Side-chain chemistry at the interface of a minibinder and a Nocardia DNA-binding protein

A surface that mixes arginines with aromatic rings and small side chains poses a double problem: a binder must cover the nonpolar parts while compensating any polar groups it strips of water. The target here, a DNA-binding protein from Nocardia or possibly one domain of it, offers such a surface to an 81-residue helical minibinder.

Target sequence: MTTVIDTSLADRCERYRRVFHLPAAVDHASGHIVLEIGSRFGAVTMPADLGERVLRQLTQSGLVTPVVHHPRARRWTFVTGPARAAGVTTSVAAELFRLYTTVACSGSQVVLPSAEDERTGYRIWVQAPEHLDAVVPMAAVVEAARLSAAPPPPQR

Starting binder: MNFFKFKKSDFSSENQEELLAQGGIVMNKIIQKIFNQLDDLDQEQFKKLFELLFDILIEYGIDLLKKLEEDDFEELIKEIQ

Backbone model:
């Protein structure tokens, strides 16, 4: 009756590593599958409503990147290319904060969905990683977020 | 418990924009650490967290935020719950 496919952190983590080329690791202390943020990957987390608009804009531009939904917090995490100093400048930081949007710090980790997370709805993929493991540049996600919150059009 | 109310920074609209630009980096780090550490905060609690950090920045300046970044987040979490 019970399937084996949902029972192991190691199996899901290995699938991320082997199939999707995401260098995931199991954090045994927390029971999480984590992706390290730094020279290879970045992440941008925002409210789900903004995330929907950003995903739509990226898709319309032919840009595809993994997106995790955190249903309790109603936040989406976009997995991106690495952050650069210019990607989160002082001028952009204020704008992102007004959008309730954060950028994962270098050296931190992003939690990827385990099989248990998906079964319970604790963390789920909005857009699962693709076989080619392509991610979009962080700047593209940040710019899409800024454009989605742009001021109203000029008055008539 | 009343530290948000006994101190006030000099704050104009130009000052606010510059302060938020620099303070935003520190607030981003605090929020991301809390998001990564706590699985049970909901949408309203995160909204309160952003607003609380903004209030701290306006009332007390960036120096208090930097101290909070180094600290255990227990007091911040109590305030948003």
């Amino acid at each position: 009756m019970t399937t084996v496919i949902d029972t192991s952190l190691a199996d899901r983590c290995e699938r991320y590593r082997r199939v999707f080329h995401l260098p995931a690791a199991v954090d045994h202390a927390s029971g999480h599958i984590v992706l390290e943020i730094g020279s290879r990957f970045g992440a941008v987390t925002m409210p789900a409503d903004l995330g929907e608009r950003v995903l739509r804009q990226l898709t319309q531009s032919g840009l595809v990147t993994p997106v995790v939904h955190h249903p309790r917090a109603r936040r989406w995490t976009f997995v991106t290319g690495p952050a650069r100093a210019a990607g989160v400048t002082t001028s952009v930081a204020a704008e992102l904060f007004r959008l309730y949007t954060t950028v994962a710090c270098s050296g931190s980790q992003v939690v990827l969905p385990s099989a248990e997370d998906e079964r319970t709805g604790y963390r789920i993929w909005v857009q699962a990683p693709e076989h080619l493991d392509a991610v979009v540049p962080m700047a593209a996600v940040v710019e899409a977020a800024r454009l989605s919150a742009a001021p109203p059009p000029p008055q008539r | 418990m009343n530290f948000f109310k006994f101190k006030k920074s000099d704050f104009s609209s130009e000052n606010q924009e510059e302060l938020l630009a620099q303070g935003g980096i520190v607030m981003n780090k605090i929020i991301q650490k809390i998001f990564n550490q706590l699985d049970d905060l909901d949408q309203e609690q995160f909204k309160k967290l952003f607003e609380l950090l903004f209030d701290i920045l306006i009332e007390y300046g960036i120096d208090l935020l930097k101290k909070l970044e180094e600290d255990d987040f227990e007091e911040l979490i109590k305030e948003i719950q």

All structures and outcomes below come from computation, not measurement. Each mutant carries one or more swaps in the binder and is compared with the template, the best design so far. Swaps are carried forward only where stated.

1. L41D replaces a loop leucine that only grazes target R72 and A73. Carrying it, the complex is predicted to be far less stable than the template's. No reliable binding arrangement emerges. Such marginal contacts do not explain the loss; leucine may instead support the loop's shape.

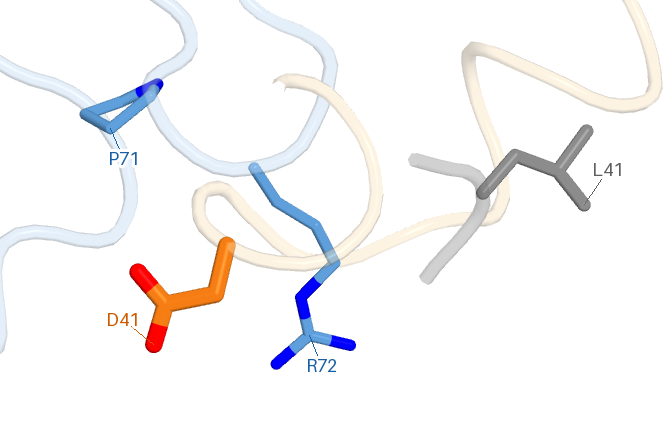
L41D, overlaid on the template's pose near target P71 and R72, with the old side chain gray, the new one orange and target residues blue. In every panel, a dashed line is a polar contact in that particular model; the description keeps to bonds found in a majority of the models.

2. D39V removes a loop aspartate that hydrogen-bonds to target H32, forms a salt bridge with R123 and meets Y122 through packing and a backbone hydrogen bond. The modelled hold on the target becomes far looser. The binder cannot be placed with confidence, plausibly because valine cannot replace the carboxylate's polar bonds.

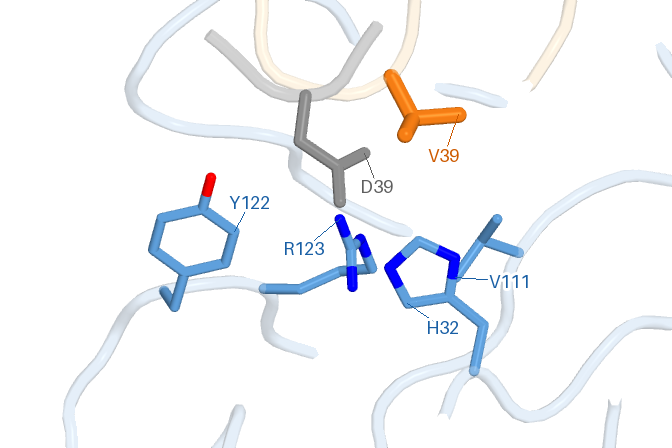
D39V with target H32, V111, Y122 and R123.

3. D40N neutralizes the next loop residue, which brushes target R72 and Y122. This mutant is predicted to bind about as well as the template. Its backbone hydrogen-bonds to target R72, and the charge seems dispensable.

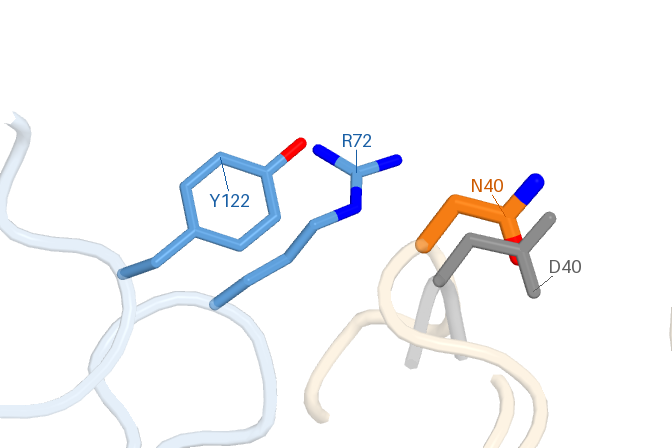
D40N beside target R72 and Y122.

4. F54M exchanges a second-helix ring that rests on target F97. The predicted outcome is essentially no change in affinity. Methionine meets the same residue, suggesting that a flexible nonpolar chain serves equally well.

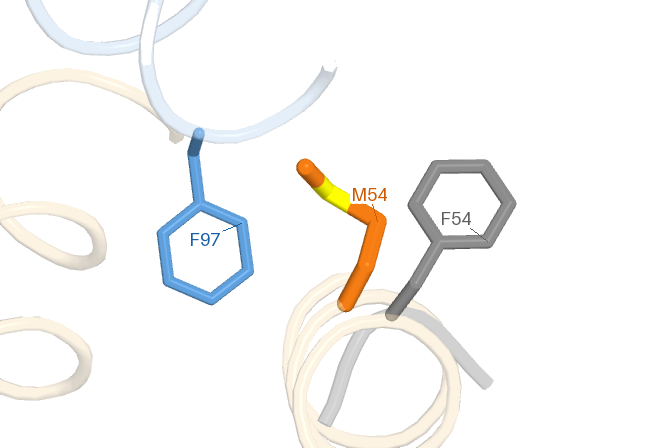
F54M beside target F97.

5. E17W replaces a first-helix glutamate that forms a salt bridge with target R98. Computed binding is about the same. Tryptophan lies against target A94, perhaps offsetting the loss of the bridge and of binder N28's packing on target V103.

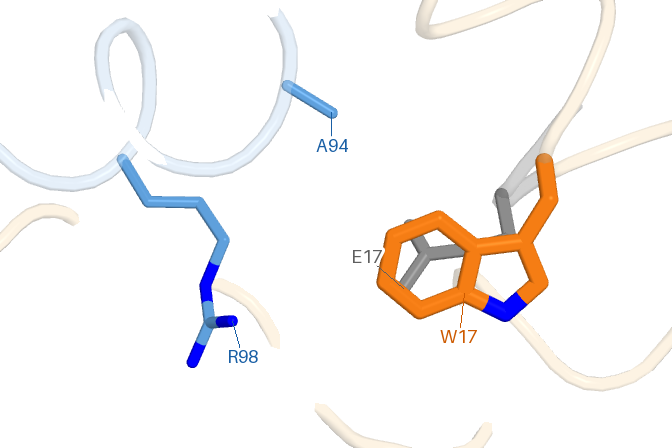
E17W with target A94 and R98.

6. I25A, N28S, Q32T and F46L come together. Binder I25 skims target V88, T90 and A93; N28 contacts target T102 and V103, hydrogen-bonding to the latter's backbone; Q32 bonds to target T102 and touches A104; and F46 covers target A73 and R75. With these swaps, the modelled complex appears about as stable as before. Binder S28 keeps target T102 and L46 keeps target R75, but A25 and T32 make little or no contact, and binder F35 leaves target T45. The thinner contacts do not explain this tolerance.

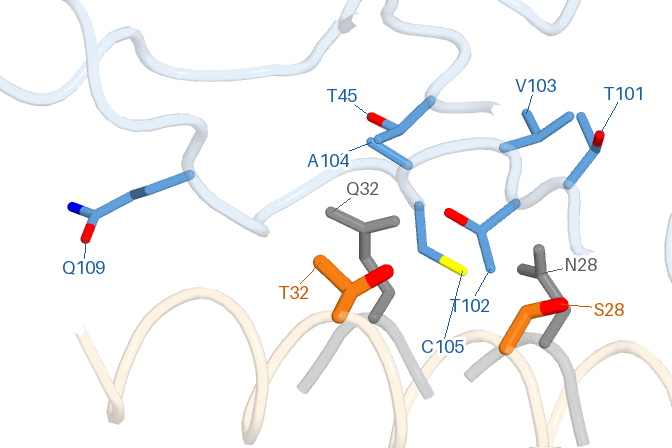
N28S and Q32T with target residues including T102, V103, A104 and Q109.

7. L41Y puts an aromatic ring in place of the leucine bordering target R72 and A73. The predicted hold is far looser, with no dependable pose. Since a small acid and a large ring both fare badly, the loop may need leucine's particular shape and nonpolar character.

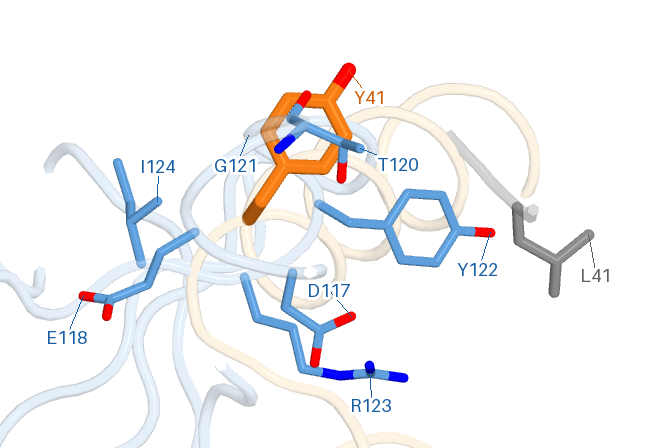
L41Y, overlaid on the template's pose near target residues including Y122, R123 and I124.

8. N36Y, L41F, F50L and F54M span both helices and the loop. Binder N36 hydrogen-bonds to the backbone of target Q109, L41 grazes target R72 and A73, F50 sits among target R75, F97, Y100 and T102, and F54 touches target F97. This mutant is predicted to be a far weaker binder, and its placement is uncertain. F54M was tolerated alone, so suspicion falls on the other swaps or the combination.

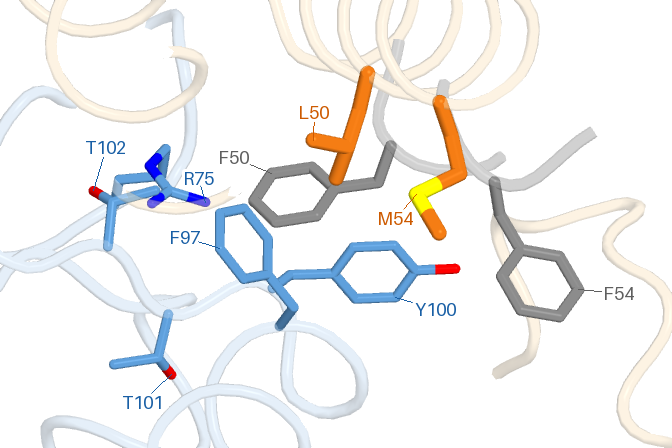
F50L and F54M with target R75, F97, Y100, T101 and T102.

9. L20R introduces a charge where a first-helix leucine lies against target A94 and R98. The prediction is little change in affinity. Arginine finds no lasting partner, which suggests that the leucine's packing contributes little.

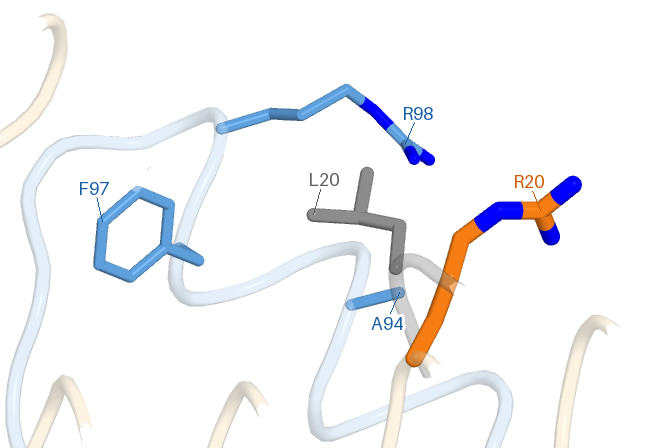
L20R with target A94, F97 and R98.

10. A21Y enlarges a first-helix alanine that touches target T90. Computed binding is essentially unaltered. Tyrosine still meets that threonine, while binder N36 gains packing on target V111 and binder N28 loses it on target V103. There seems to be room for bulk, but no reward.

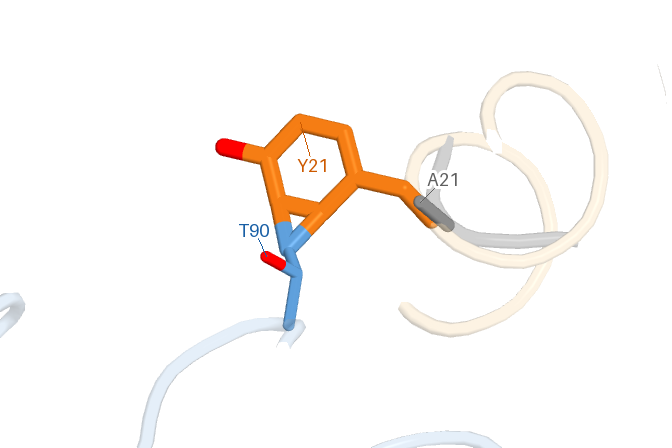
A21Y beside target T90, with the old binder overlaid on the new pose.

11. Q43E alters a second-helix glutamine that contacts and hydrogen-bonds to target R74 and shares a backbone hydrogen bond with target R72. Carrying it, the modelled complex appears about as stable as the template's. Glutamate forms a salt bridge with target R74, but nearness to the like-charged target D49 and loss of the backbone bond may cancel the benefit. Binder N28 also stops packing against target V103.

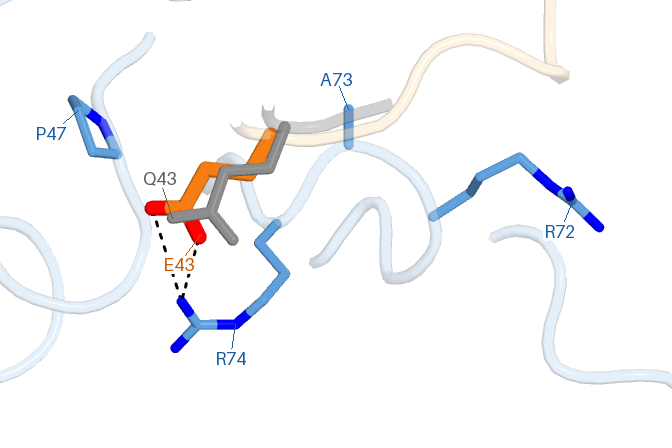
Q43E with target P47, R72, A73 and R74.

12. D42S shortens a loop aspartate that leans on target R72. The predicted hold is tighter, and this mutant becomes the template. Serine only skims target R72 and A73, while binder F6 now reaches target F97. The local contacts offer no clear explanation, though the binder may settle slightly differently.

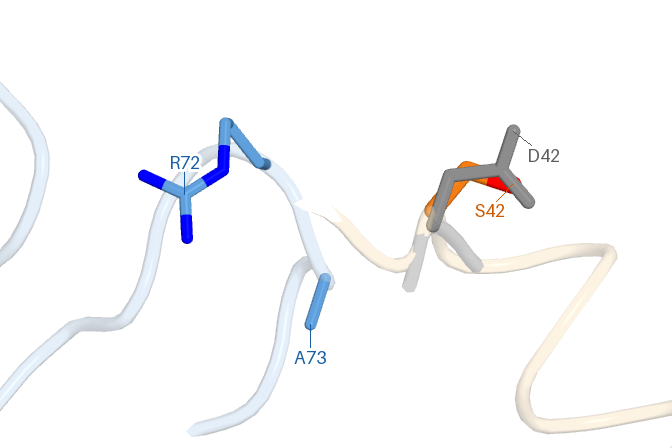
D42S beside target R72 and A73.

13. E17R, N36K, D39Q and E51D all alter polar contacts. Binder E17 pairs with target R98, N36 bonds to the backbone of target Q109, D39 engages target H32 and R123, and E51 hydrogen-bonds to target Y100. The mutant is expected to be a far weaker binder than the template. No trustworthy pose results. Removing acids and adding bases near target arginines is plausibly unfavorable, but no single swap can be blamed.

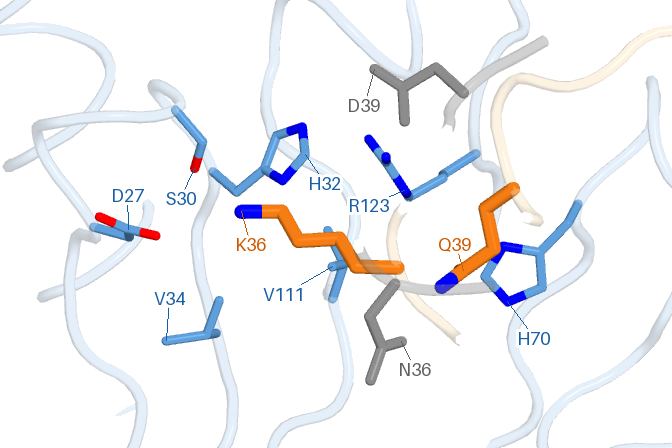
D39Q and N36K, overlaid on the template's pose near target residues including H32, V111 and R123.

14. F35L replaces a first-helix ring lodged against target T45, H70 and R75. The predicted outcome is a loss of affinity. Leucine retains only target H70, probably because it cannot span the same surface. Binder F6, N28 and Q32 also lose packing on target F97, V103 and T102, respectively.

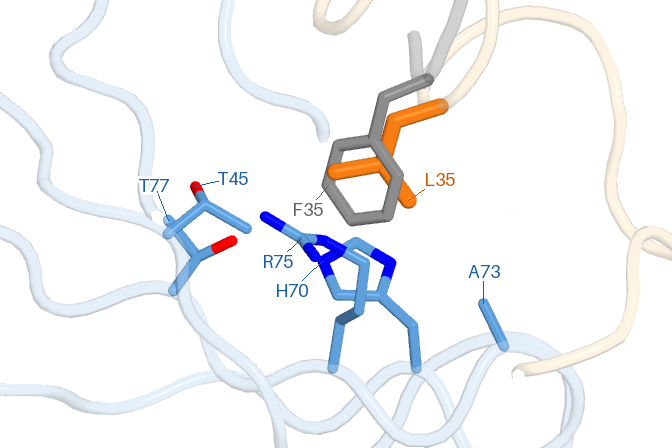
F35L with target T45, H70, A73, R75 and T77.

15. F3W, F6I, S42D and F50M are combined. Binder F3 has no persistent partner, F6 touches target F97, S42 skims target R72 and A73, and F50 nests among target R75, F97, Y100 and T102. Computed binding is far weaker. Binder D42 regains target R72, but W3 and I6 make no lasting contact, and M50 keeps only target F97 and Y100. Binder N28 and F54 lose packing too. Reduced aromatic coverage is a plausible cause, although it is not isolated.

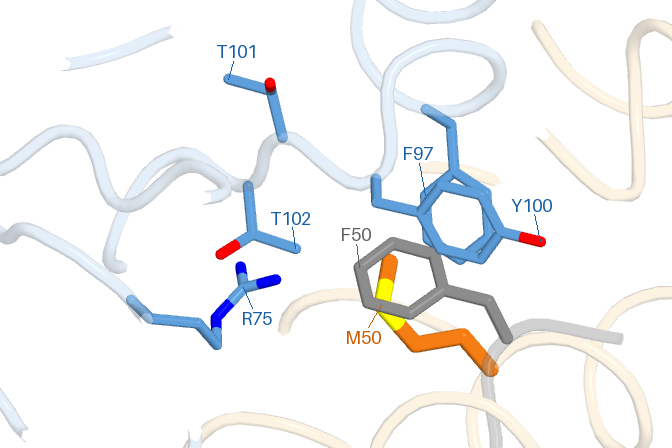
F50M with target R75, F97, Y100, T101 and T102.

16. N28V replaces the first-helix asparagine that contacts target T102 and V103 and hydrogen-bonds to the V103 backbone. With valine, the complex is predicted to be far less stable. Only target T102 remains in contact with it, and binder F6 and Q32 lose packing. The missing bond may matter, yet serine lacked it without penalty in mutant 6, so valine's branched, nonpolar side chain may itself fit poorly.

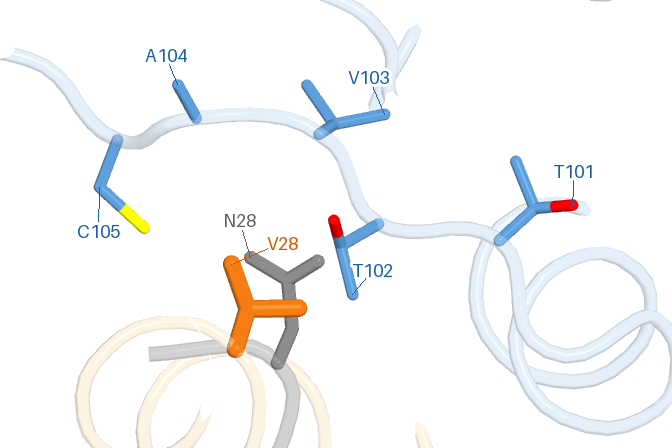
N28V with target T101, T102, V103, A104 and C105.

17. K8L, S9E, G24I and S42D come together. Binder K8 and S9, in the N-terminal loop, and G24, in the first helix, have no lasting target contacts, while S42 brushes target R72 and A73. The modelled hold is tighter, and this mutant becomes the template. Binder L8 now meets target S91, and I24 covers target A93 and A94; E9 stays free and D42 makes only glancing contact. Binder E17 loses its salt bridge, and N28 its bond and packing to target V103. New nonpolar burial may outweigh these losses, but the credit belongs to the set.

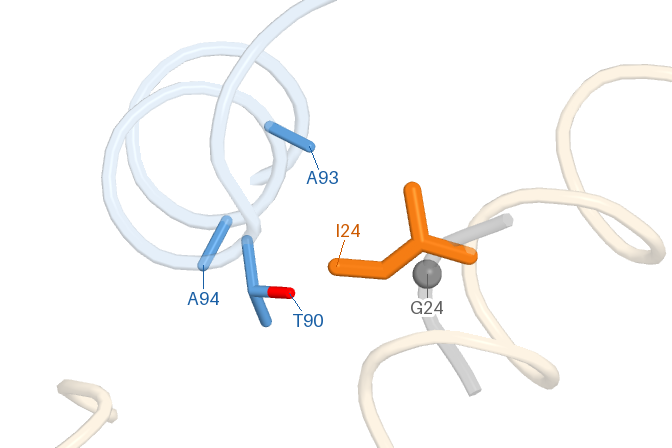
G24I with target T90, A93 and A94.

18. I24V, Q32F, F35Q and N36L remodel the first helix. Binder I24 covers target A93 and A94; Q32 grazes target T45, T102, A104 and Q109; F35 rests on target T45, H70 and R75; and N36 bonds to the backbone of target Q109 and touches V111. This mutant is predicted to bind far more weakly. Binder V24 and F32 broaden their packing, L36 meets target Q109, and binder F4 and D39 gain contacts. However, Q35 scarcely reaches the target and the bond from position 36 disappears, losses that may outweigh the additions.

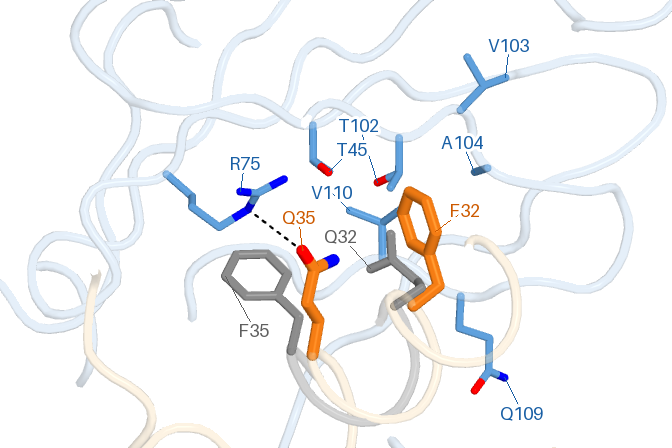
Q32F and F35Q with target residues including T45, R75, T102 and Q109.

19. L20F, I31R, F50L and F54L alter the binder's nonpolar face. Binder L20 touches target T90, I31 lies on target F97 and T102, F50 sits among target R75, F97, Y100 and T102, and F54 skims target F97. The predicted outcome is a large loss of affinity, with no reliable pose. Burying a charge while shrinking the nearby rings could be responsible, but the effects cannot be separated.

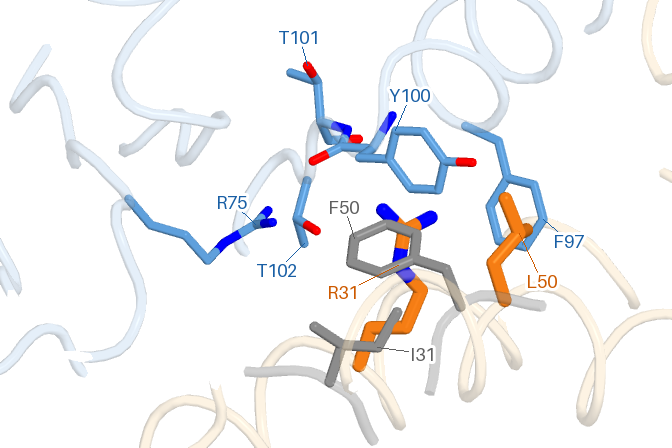
F50L and I31R with target R75, F97, Y100, T101 and T102.

The best design is mutant 17, which has a confidently modelled interface and is predicted to bind far better than the start. It carries K8L, S9E and G24I, the earlier D42S having been reversed.

Final binder: MNFFKFKLEDFSSENQEELLAQGIIVMNKIIQKIFNQLDDLDQEQFKKLFELLFDILIEYGIDLLKKLEEDDFEELIKEIQ

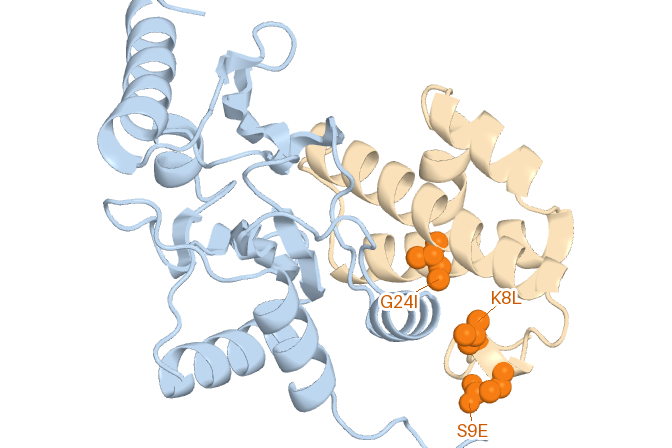
The final complex, with the target pale blue, the binder pale orange and side chains that differ from the start as orange spheres.

The predictions favor a binder with a nonpolar face flanked by specific polar contacts. Single swaps support an aspartate at binder position 39, facing target R123; a phenylalanine at 35, spanning target T45, H70 and R75; and a leucine at 41, despite its sparse contacts. A small polar residue appears to suit position 28, beside target T102. Combined swaps suggest, less firmly, keeping binder I31 and F50 against target F97 and T102, keeping binder N36 at the backbone of target Q109, and placing aliphatic side chains at 8 and 24 to cover target S91, A93 and A94.

Binder positions 17, 20, 21, 40, 43 and 54 each tolerate the single swap tried. The predictions disfavor valine at 28 or 39, aspartate or tyrosine at 41, and leucine at 35, as well as the combinations that remove the ring at 50 or add positive charge opposite this arginine-rich surface.